# Fitting a nanobody to a thioredoxin family protein

How can a binder hold a surface that mixes oily side chains, exposed backbone and negative charge? This site on a Bacillota thioredoxin family protein offers a cysteine-bearing loop, a run of tyrosines and helices carrying glutamates. Covering it means burying nonpolar surface without leaving polar groups short of partners.

Target sequence: MKEITYFYLKGCPYCRKADVLIERLIGENPHFADIPITKIEESENPEIAESYDYYYVPCLWIGQEKLHEGAPTKEQMRKALERALEE

Starting nanobody: DVQLVESGGGSVQAGGSLRLSCAASGKVFRLYMMGWFRQAPGKEREGVAAGFRKFPDTYYADSVKGRFTVSLDNAENTVYLQMNSLKPEDTALYYCAAGKYLSYEILEPYVYDYWGQGTQVTVSS

Here is the predicted structure of the unmutated complex.
Amino acid sequence: MKEITYFYLKGCPYCRKADVLIERLIGENPHFADIPITKIEESENPEIAESYDYYYVPCLWIGQEKLHEGAPTKEQMRKALERALEE
Amino acid sequence: DVQLVESGGGSVQAGGSLRLSCAASGKVFRLYMMGWFRQAPGKEREGVAAGFRKFPDTYYADSVKGRFTVSLDNAENTVYLQMNSLKPEDTALYYCAAGKYLSYEILEPYVYDYWGQGTQVTVSS
Repeated sequence: MKEITYFYLKGCPYCRKADVLIERLIGENPHFADIPITKIEESENPEIAESYDYYYVPCLWIGQEKLHEGAPTKEQMRKALERALEE
Repeated sequence: DVQLVESGGGSVQAGGSLRLSCAASGKVFRLYMMGWFRQAPGKEREGVAAGFRKFPDTYYADSVKGRFTVSLDNAENTVYLQMNSLKPEDTALYYCAAGKYLSYEILEPYVYDYWGQGTQVTVSS
């Protein structure tokens, strides 16, 4: 499985929604719990955040492959988690 | 470290339209909010329209909803205000503002760190 890099901003309601959706999806499929997710608060880590090509948070990556950018839906978060489980 | 330059002000008759632009330069990556404020003579500066750079939400004062549209161009570090169906009450000095910190009090002047010099909008009856 692959590691997800997840950029967020403290206080962003869509980032909070992404967190809730991911937790819900893990409850529905325990295999999602095995995915390593590195959460990076972009305002505290501007140099790291600037090395990725995005504008909106939440933003999810596997390496340099963008999985999601912006306001999330449950299906979008499911697809991102499923992508991390692929070989 | 951040400079804001407004343009697009002018005089129009009631019912007319104007489009304001504000270009940001300098350390623009750290700007999380951009928006428009206005101040008429004898009145306090008030929020008109603003948005977040890191997610697409926009907010408007009740007095301008349905008539004004704020938009942000992150690639050009520019915020726009499309003003339609202008009224004499919209006459004011319009300021561009940008903030370094995320706040949901986005139409309150005190949450903004950088300000332009302002551009005059005059609407005649």

Numbering is sequential along each chain, with no antibody scheme applied. All structures and binding effects here come from computed models of the complex, not from measurement. Each mutant is made from and compared with the parent sequence, the best design up to that point. Mutations always refer to the binder.

## CDR1 and CDR3 at the edges of the site

Q: Would F29→Y tighten or loosen the predicted grip on the target?

A: Loosen it. In CDR1, F29 rests against target P46, A49 and E50, whereas the mutant finds no reliable pose. The added hydroxyl may be awkward to accommodate on this helical patch.

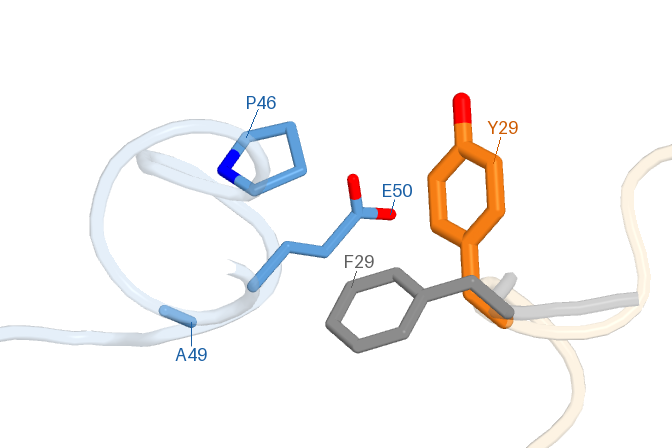
F29→Y beside target P46, A49 and E50, with the old side chain gray, the new one orange and target residues blue. Here and below, any dashes link polar atoms that lie close in one sampled model; the text goes by what most predictions agree on, which may be fewer bonds.

Q: What is the predicted binding consequence of Y104→L?

A: Decline. Y104 in CDR3 only grazes target G11, C12 and P13, yet with leucine the complex cannot be placed confidently. Such light contacts do not readily explain the loss.

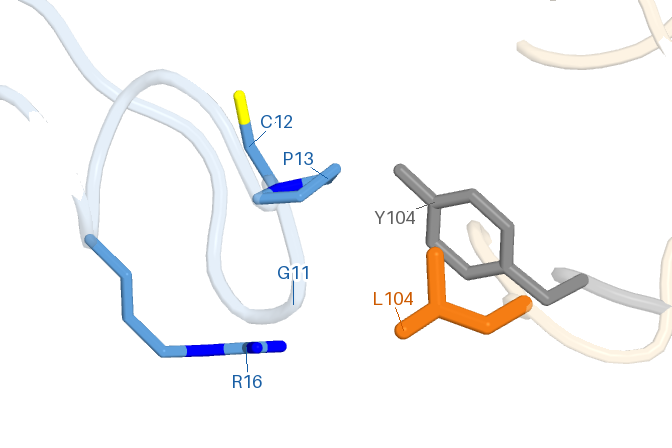
Y104→L near target G11, C12, P13 and R16.

Q: Does F29→T strengthen the binder's modelled hold?

A: No, it weakens it, and the pose becomes uncertain. Threonine is probably too small and polar to cover target P46, A49 and E50. Both replacements so far suggest a preference for a nonpolar ring.

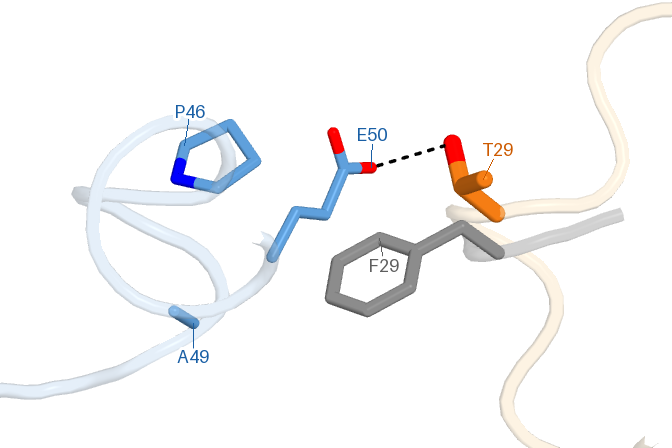
F29→T beside target P46, A49 and E50.

## CDR2 and its neighbouring loops

Q: Would R53→T tighten or loosen the predicted grip?

A: Tighten it. Either side chain at this CDR2 position merely brushes target Y55 and Y56, so the effect seems indirect. Binder R30 gains a salt bridge to target E50, while binder K54 loses a hydrogen bond to the backbone of target Y55. T53 joins the parent sequence.

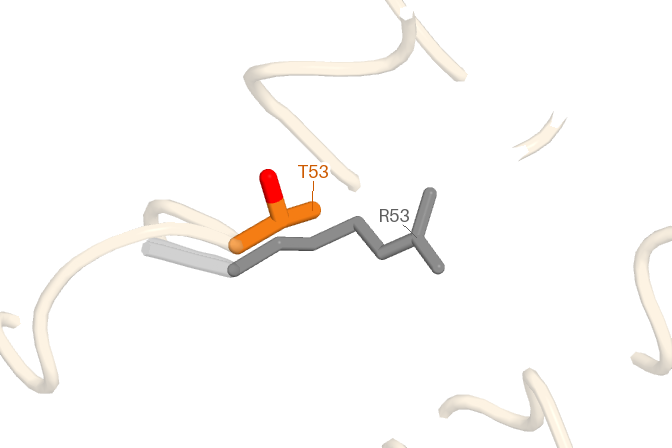
R53→T, with no target residue close enough to draw.

Q: What is the expected binding consequence of F29→L + Y32→R + D57→T + L102→R?

A: Steep decline. No dependable pose emerges. The mutations remove F29's ring, Y32's packing against target L9 and S43, and the D57 carboxylate that hydrogen-bonds to target Y14. They also add charge near target K10, so no single cause stands out.

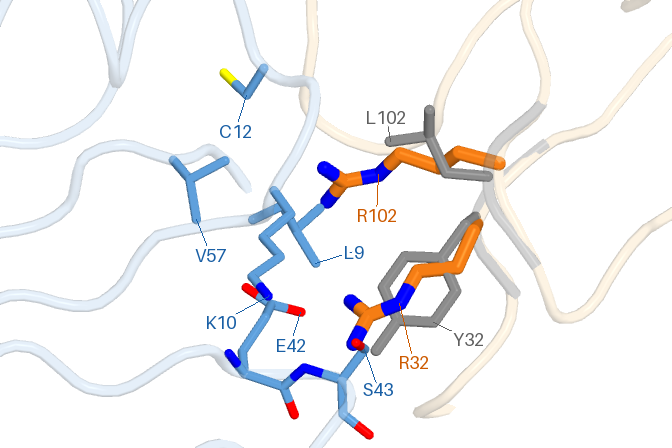
L102→R and Y32→R overlaid on the parent pose, near target L9, K10, E42 and S43.

Q: Does F29→K + Y32→E + P56→I + D57→I strengthen predicted binding?

A: No, it weakens it greatly, leaving the pose unresolved. Charges replace two packing rings in CDR1, and E32 could repel target E42. In CDR2, isoleucine offers neither proline's backbone restraint nor aspartate's hydrogen bond to target Y14.

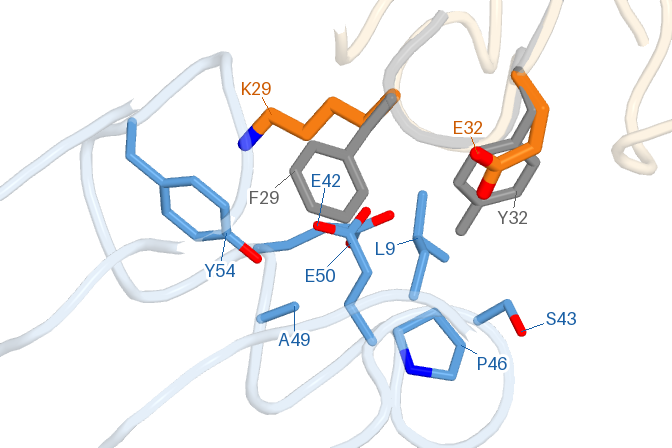
F29→K and Y32→E overlaid on the parent pose, near target L9, E42, P46 and E50.

Q: Would K54→R + P56→L + D57→N + Y104→Q tighten or loosen the modelled grip?

A: Loosen it. R54 keeps lysine's salt bridge to target E42 and bonds to the backbone of target Y55, while L56 packs against target Y56. However, N57 loses the hydrogen bond to target Y14, and Q104 loses the one tyrosine now makes to the backbone of target G11. These losses plausibly outweigh the gains.

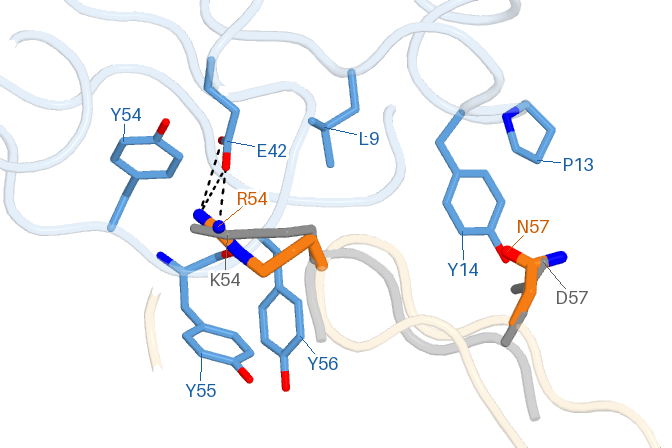
K54→R and D57→N near target L9, Y14, E42 and Y55.

Q: How is binding predicted to respond to F29→L + Y32→V + K54→L + F55→Y?

A: With a large decline. The model settles on no clear arrangement. Leucine cannot supply K54's salt bridge, CDR1 loses two rings, and a hydroxyl is added to the ring that covers target C12, P13 and Y14. Any of these could contribute.

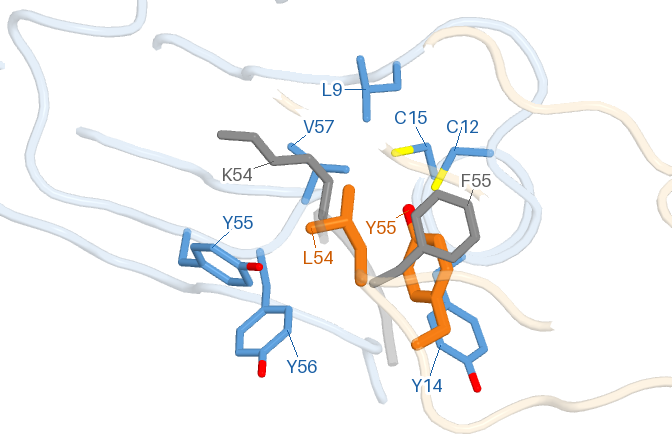
K54→L and F55→Y near target L9, C12, Y14 and V57.

Q: Does Y32→W + F55→H + P56→K + D57→F strengthen the computed hold?

A: No, it becomes much weaker, with no trustworthy pose. Histidine is a smaller, more polar cover for the target's cysteine loop, and F57 cannot reproduce the hydrogen bond to target Y14. The roles of W32 and K56 cannot be separated from these changes.

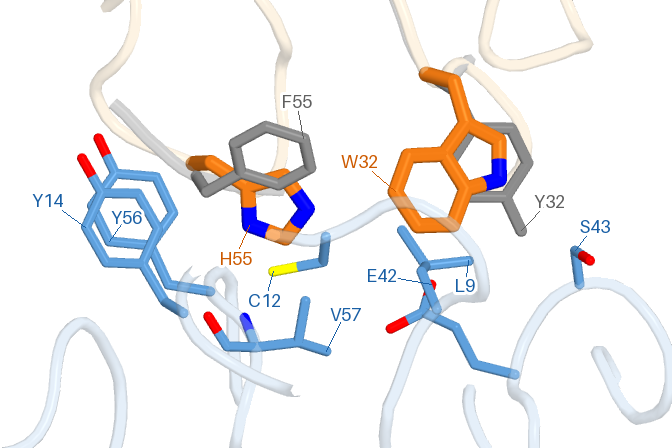
F55→H and Y32→W overlaid on the parent pose, near target L9, C12, Y14 and E42.

## Around the target's cysteine loop

Q: Would L102→F tighten or loosen the predicted grip?

A: Loosen it. Leucine at this CDR3 position skims target L9 and K10, while phenylalanine packs against target G11. The contacts do not explain the decline, but they show that added packing need not help.

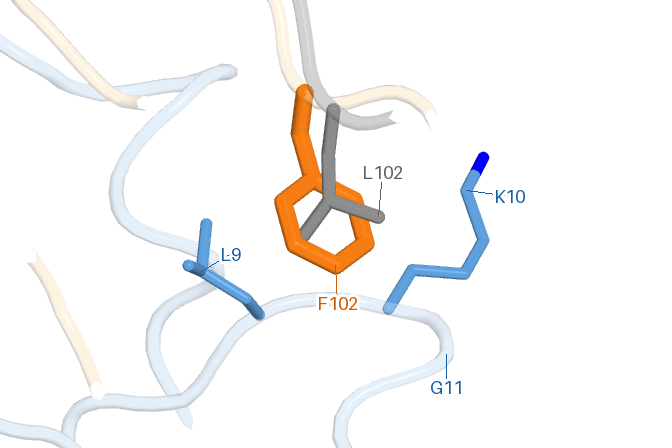
L102→F beside target L9, K10 and G11.

Q: What is the expected binding consequence of F55→W?

A: Large improvement. Tryptophan keeps phenylalanine's contacts with target C12, P13 and Y14 and also reaches target L9. Its broader ring probably buries more of this largely nonpolar patch. As the only mutation, W55 earns the credit, and it enters the parent sequence.

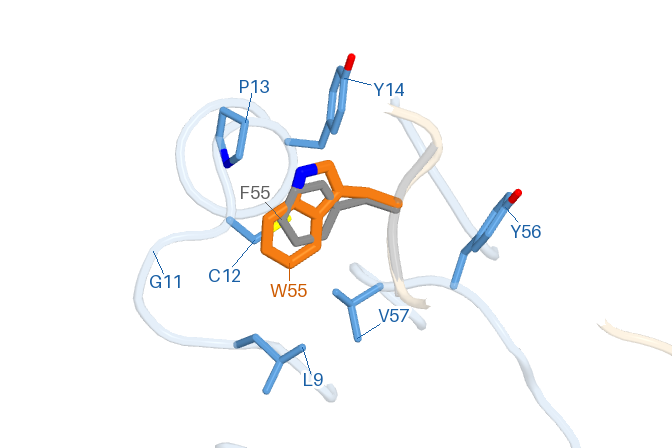
F55→W among target L9, C12, P13 and Y14.

Q: Does F29→N + K54→L + W55→M + Y104→L strengthen predicted binding?

A: No, it weakens it sharply, and no convincing pose remains. Three aromatic side chains disappear along with the charge that pairs with target E42. Methionine is hydrophobic but probably a poor substitute for tryptophan's flat face.

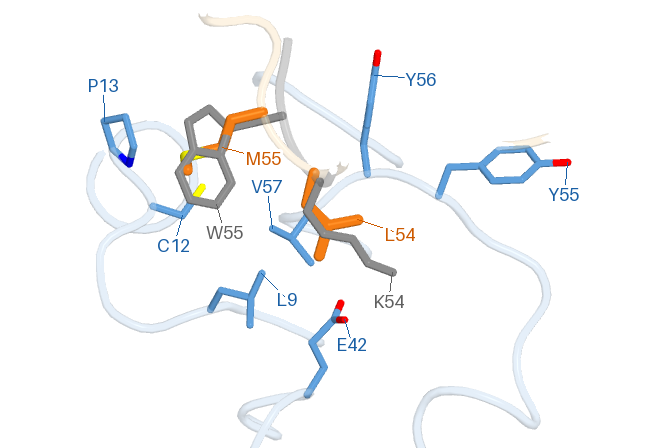
W55→M and K54→L overlaid on the parent pose, near target L9, C12, P13 and E42.

Q: Would R30→I + Y32→W + T53→I + K54→R tighten or loosen the modelled grip?

A: Loosen it considerably. The placement becomes doubtful. In the parent sequence, R30 lies against target P46, and both Y32 and K54 bond to target E42. Bulkier residues at 32, 53 and 54 may crowd this region, though none is tested alone.

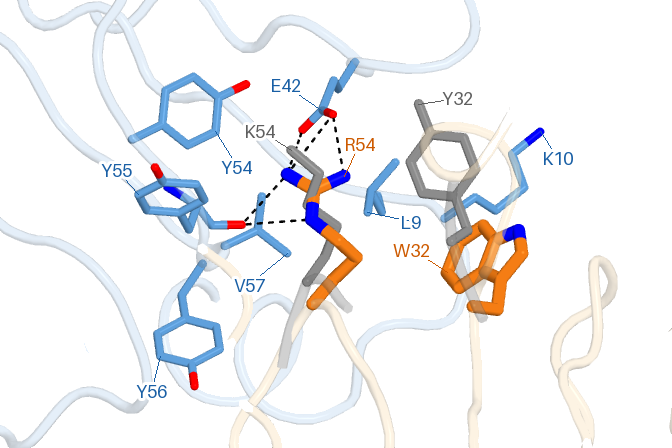
K54→R and Y32→W near target L9, E42 and Y55.

## The acidic patch and the surrounding rim

Q: What is the predicted binding consequence of R30→S + Y32→K + K100→T + L102→V?

A: Improvement. K32 still packs against target L9 and replaces tyrosine's hydrogen bond to target E42 with a salt bridge. S30 gives up contact with target P46, which binder F29 picks up. V102 leaves target L9 and only skirts K10 and G11, while position 100 makes no lasting contact before or after. The new charge pair is a plausible cause but is not isolated. All four mutations pass into the parent sequence.

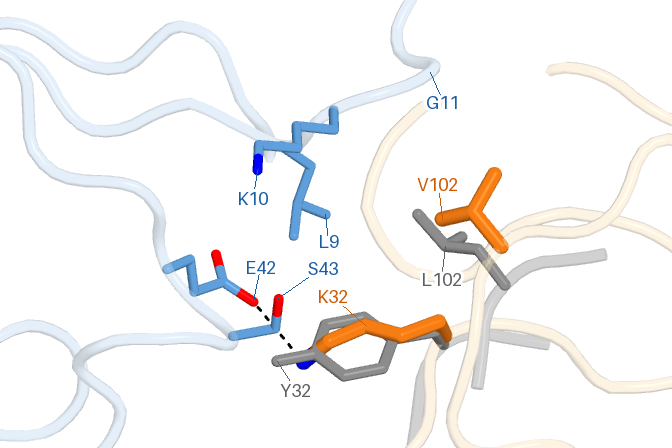
Y32→K and L102→V near target L9, K10, G11 and E42.

Q: Does K54→R + P56→L + V102→G + Y104→F strengthen the computed hold?

A: No, it is far weaker, and the pose is uncertain. Phenylalanine lacks the hydroxyl that likely makes Y104's bond to target G11. Replacing P56, which now packs against target Y56, and introducing glycine could also make both loops floppier.

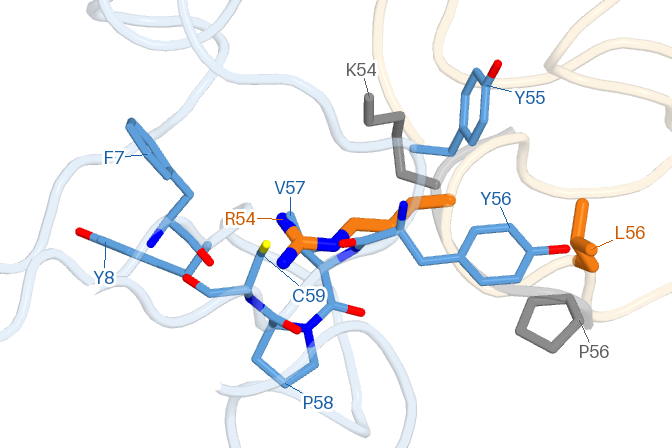
K54→R and P56→L overlaid on the parent pose, near target Y55, Y56 and V57.

Q: Would F29→Y + K54→S + W55→F + Y104→D tighten or loosen the predicted grip?

A: Loosen it greatly. No firm pose is found. The mutant repeats the unfavorable tyrosine at 29 and undoes the favorable tryptophan at 55. Serine is also too short and uncharged to replace K54 at target E42, and aspartate removes the ring beside target G11.

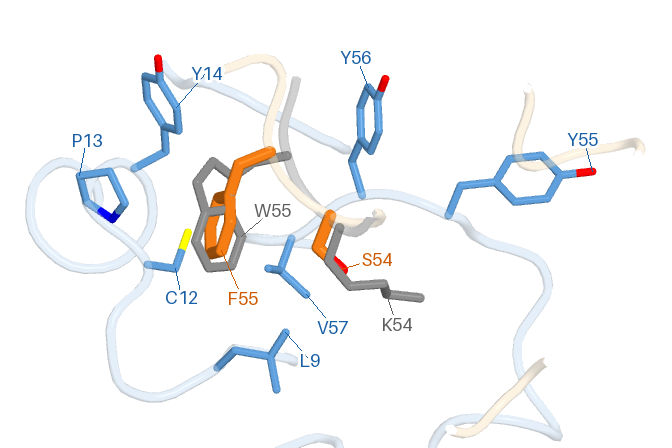
W55→F and K54→S overlaid on the parent pose, near target L9, C12, Y14 and Y55.

Q: What is the expected binding consequence of F29→W + K32→R + D57→E + Y104→I?

A: Large decline. W29 and R32 preserve their predecessors' contacts, including the salt bridge to target E42. The longer E57 loses target Y14 and only brushes P13, while I104 no longer holds target G11. The visible losses point to positions 57 and 104, without proving either responsible.

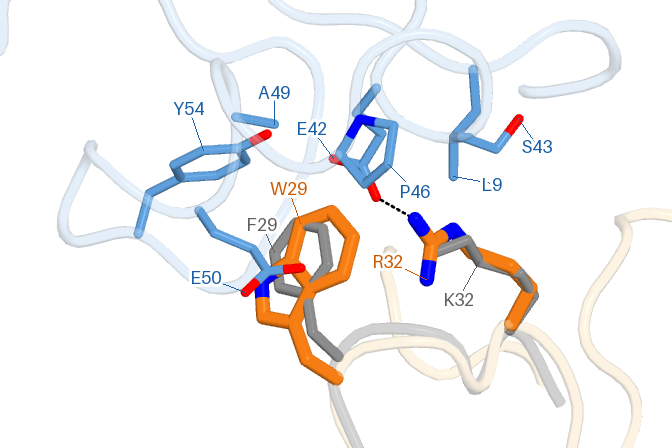
F29→W and K32→R near target L9, E42, P46 and E50.

Q: Does K54→F strengthen predicted binding?

A: No, it weakens it severely, and the pose cannot be trusted. K54 packs against target L9, pairs with target E42 and hydrogen-bonds to the backbone of target Y55, while its own backbone bonds to that of target V57. A rigid, uncharged ring cannot supply the side chain's polar interactions, which likely explains the loss.

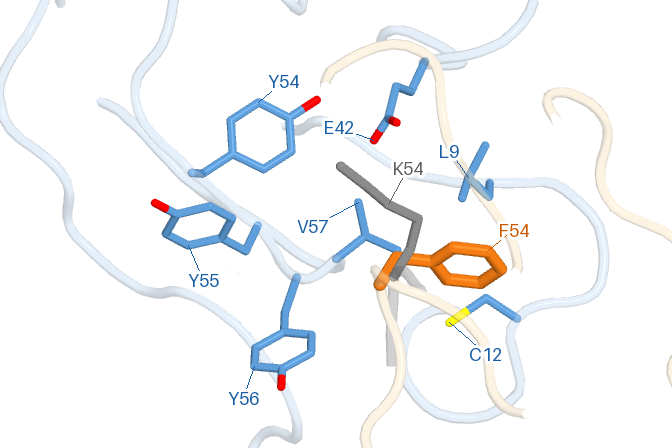
K54→F among target L9, E42, Y55 and V57.

Q: Would Y104→R tighten or loosen the modelled grip?

A: Loosen it greatly. Tyrosine's packing and backbone hydrogen bond at target G11 vanish, and arginine makes no stable contact. Binder F29 also loses target P46, and binder P56 loses target Y56, suggesting that Y104 helps seat the whole nanobody.

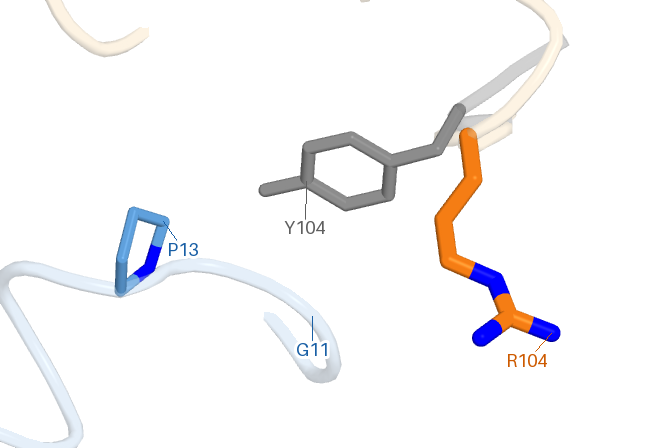
Y104→R near target G11 and P13.

## The whole interface

The best design carries R30→S + Y32→K + R53→T + F55→W + K100→T + L102→V. It is predicted to bind far better than the starting nanobody, with a confidently modelled interface.

Final nanobody: DVQLVESGGGSVQAGGSLRLSCAASGKVFSLKMMGWFRQAPGKEREGVAAGFTKWPDTYYADSVKGRFTVSLDNAENTVYLQMNSLKPEDTALYYCAAGTYVSYEILEPYVYDYWGQGTQVTVSS

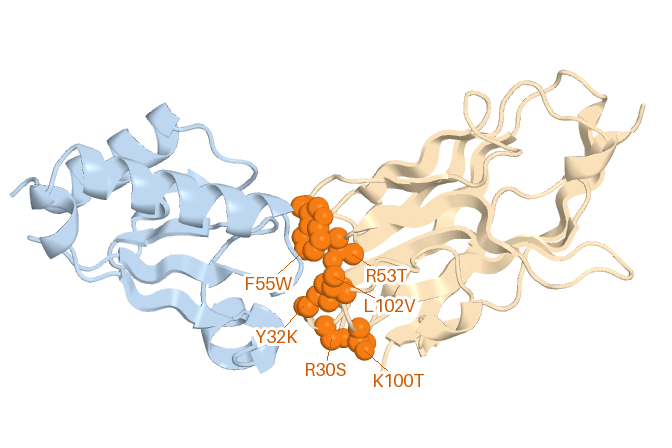
The final complex, with the target pale blue, the binder pale orange and side chains that differ from the start as orange spheres.

The predictions favor a broad aromatic face at binder position 55, with tryptophan covering target L9, the G11 to Y14 stretch and V57. They favor lysine at 54, and probably at 32, where a long chain can lie along target L9 and deliver positive charge to E42. Phenylalanine at 29 suits the helical patch around target P46, A49 and E50, and tyrosine at 104 suits the exposed backbone of target G11.

Less directly tested are D57, which hydrogen-bonds to target Y14, and P56 and framework N74, which rest against target Y56 and Y55 respectively. Position 53 does better with threonine than arginine. The models argue against adding polarity at 29, putting a bulky ring at 102, removing the charge at 54 or replacing the tyrosine at 104.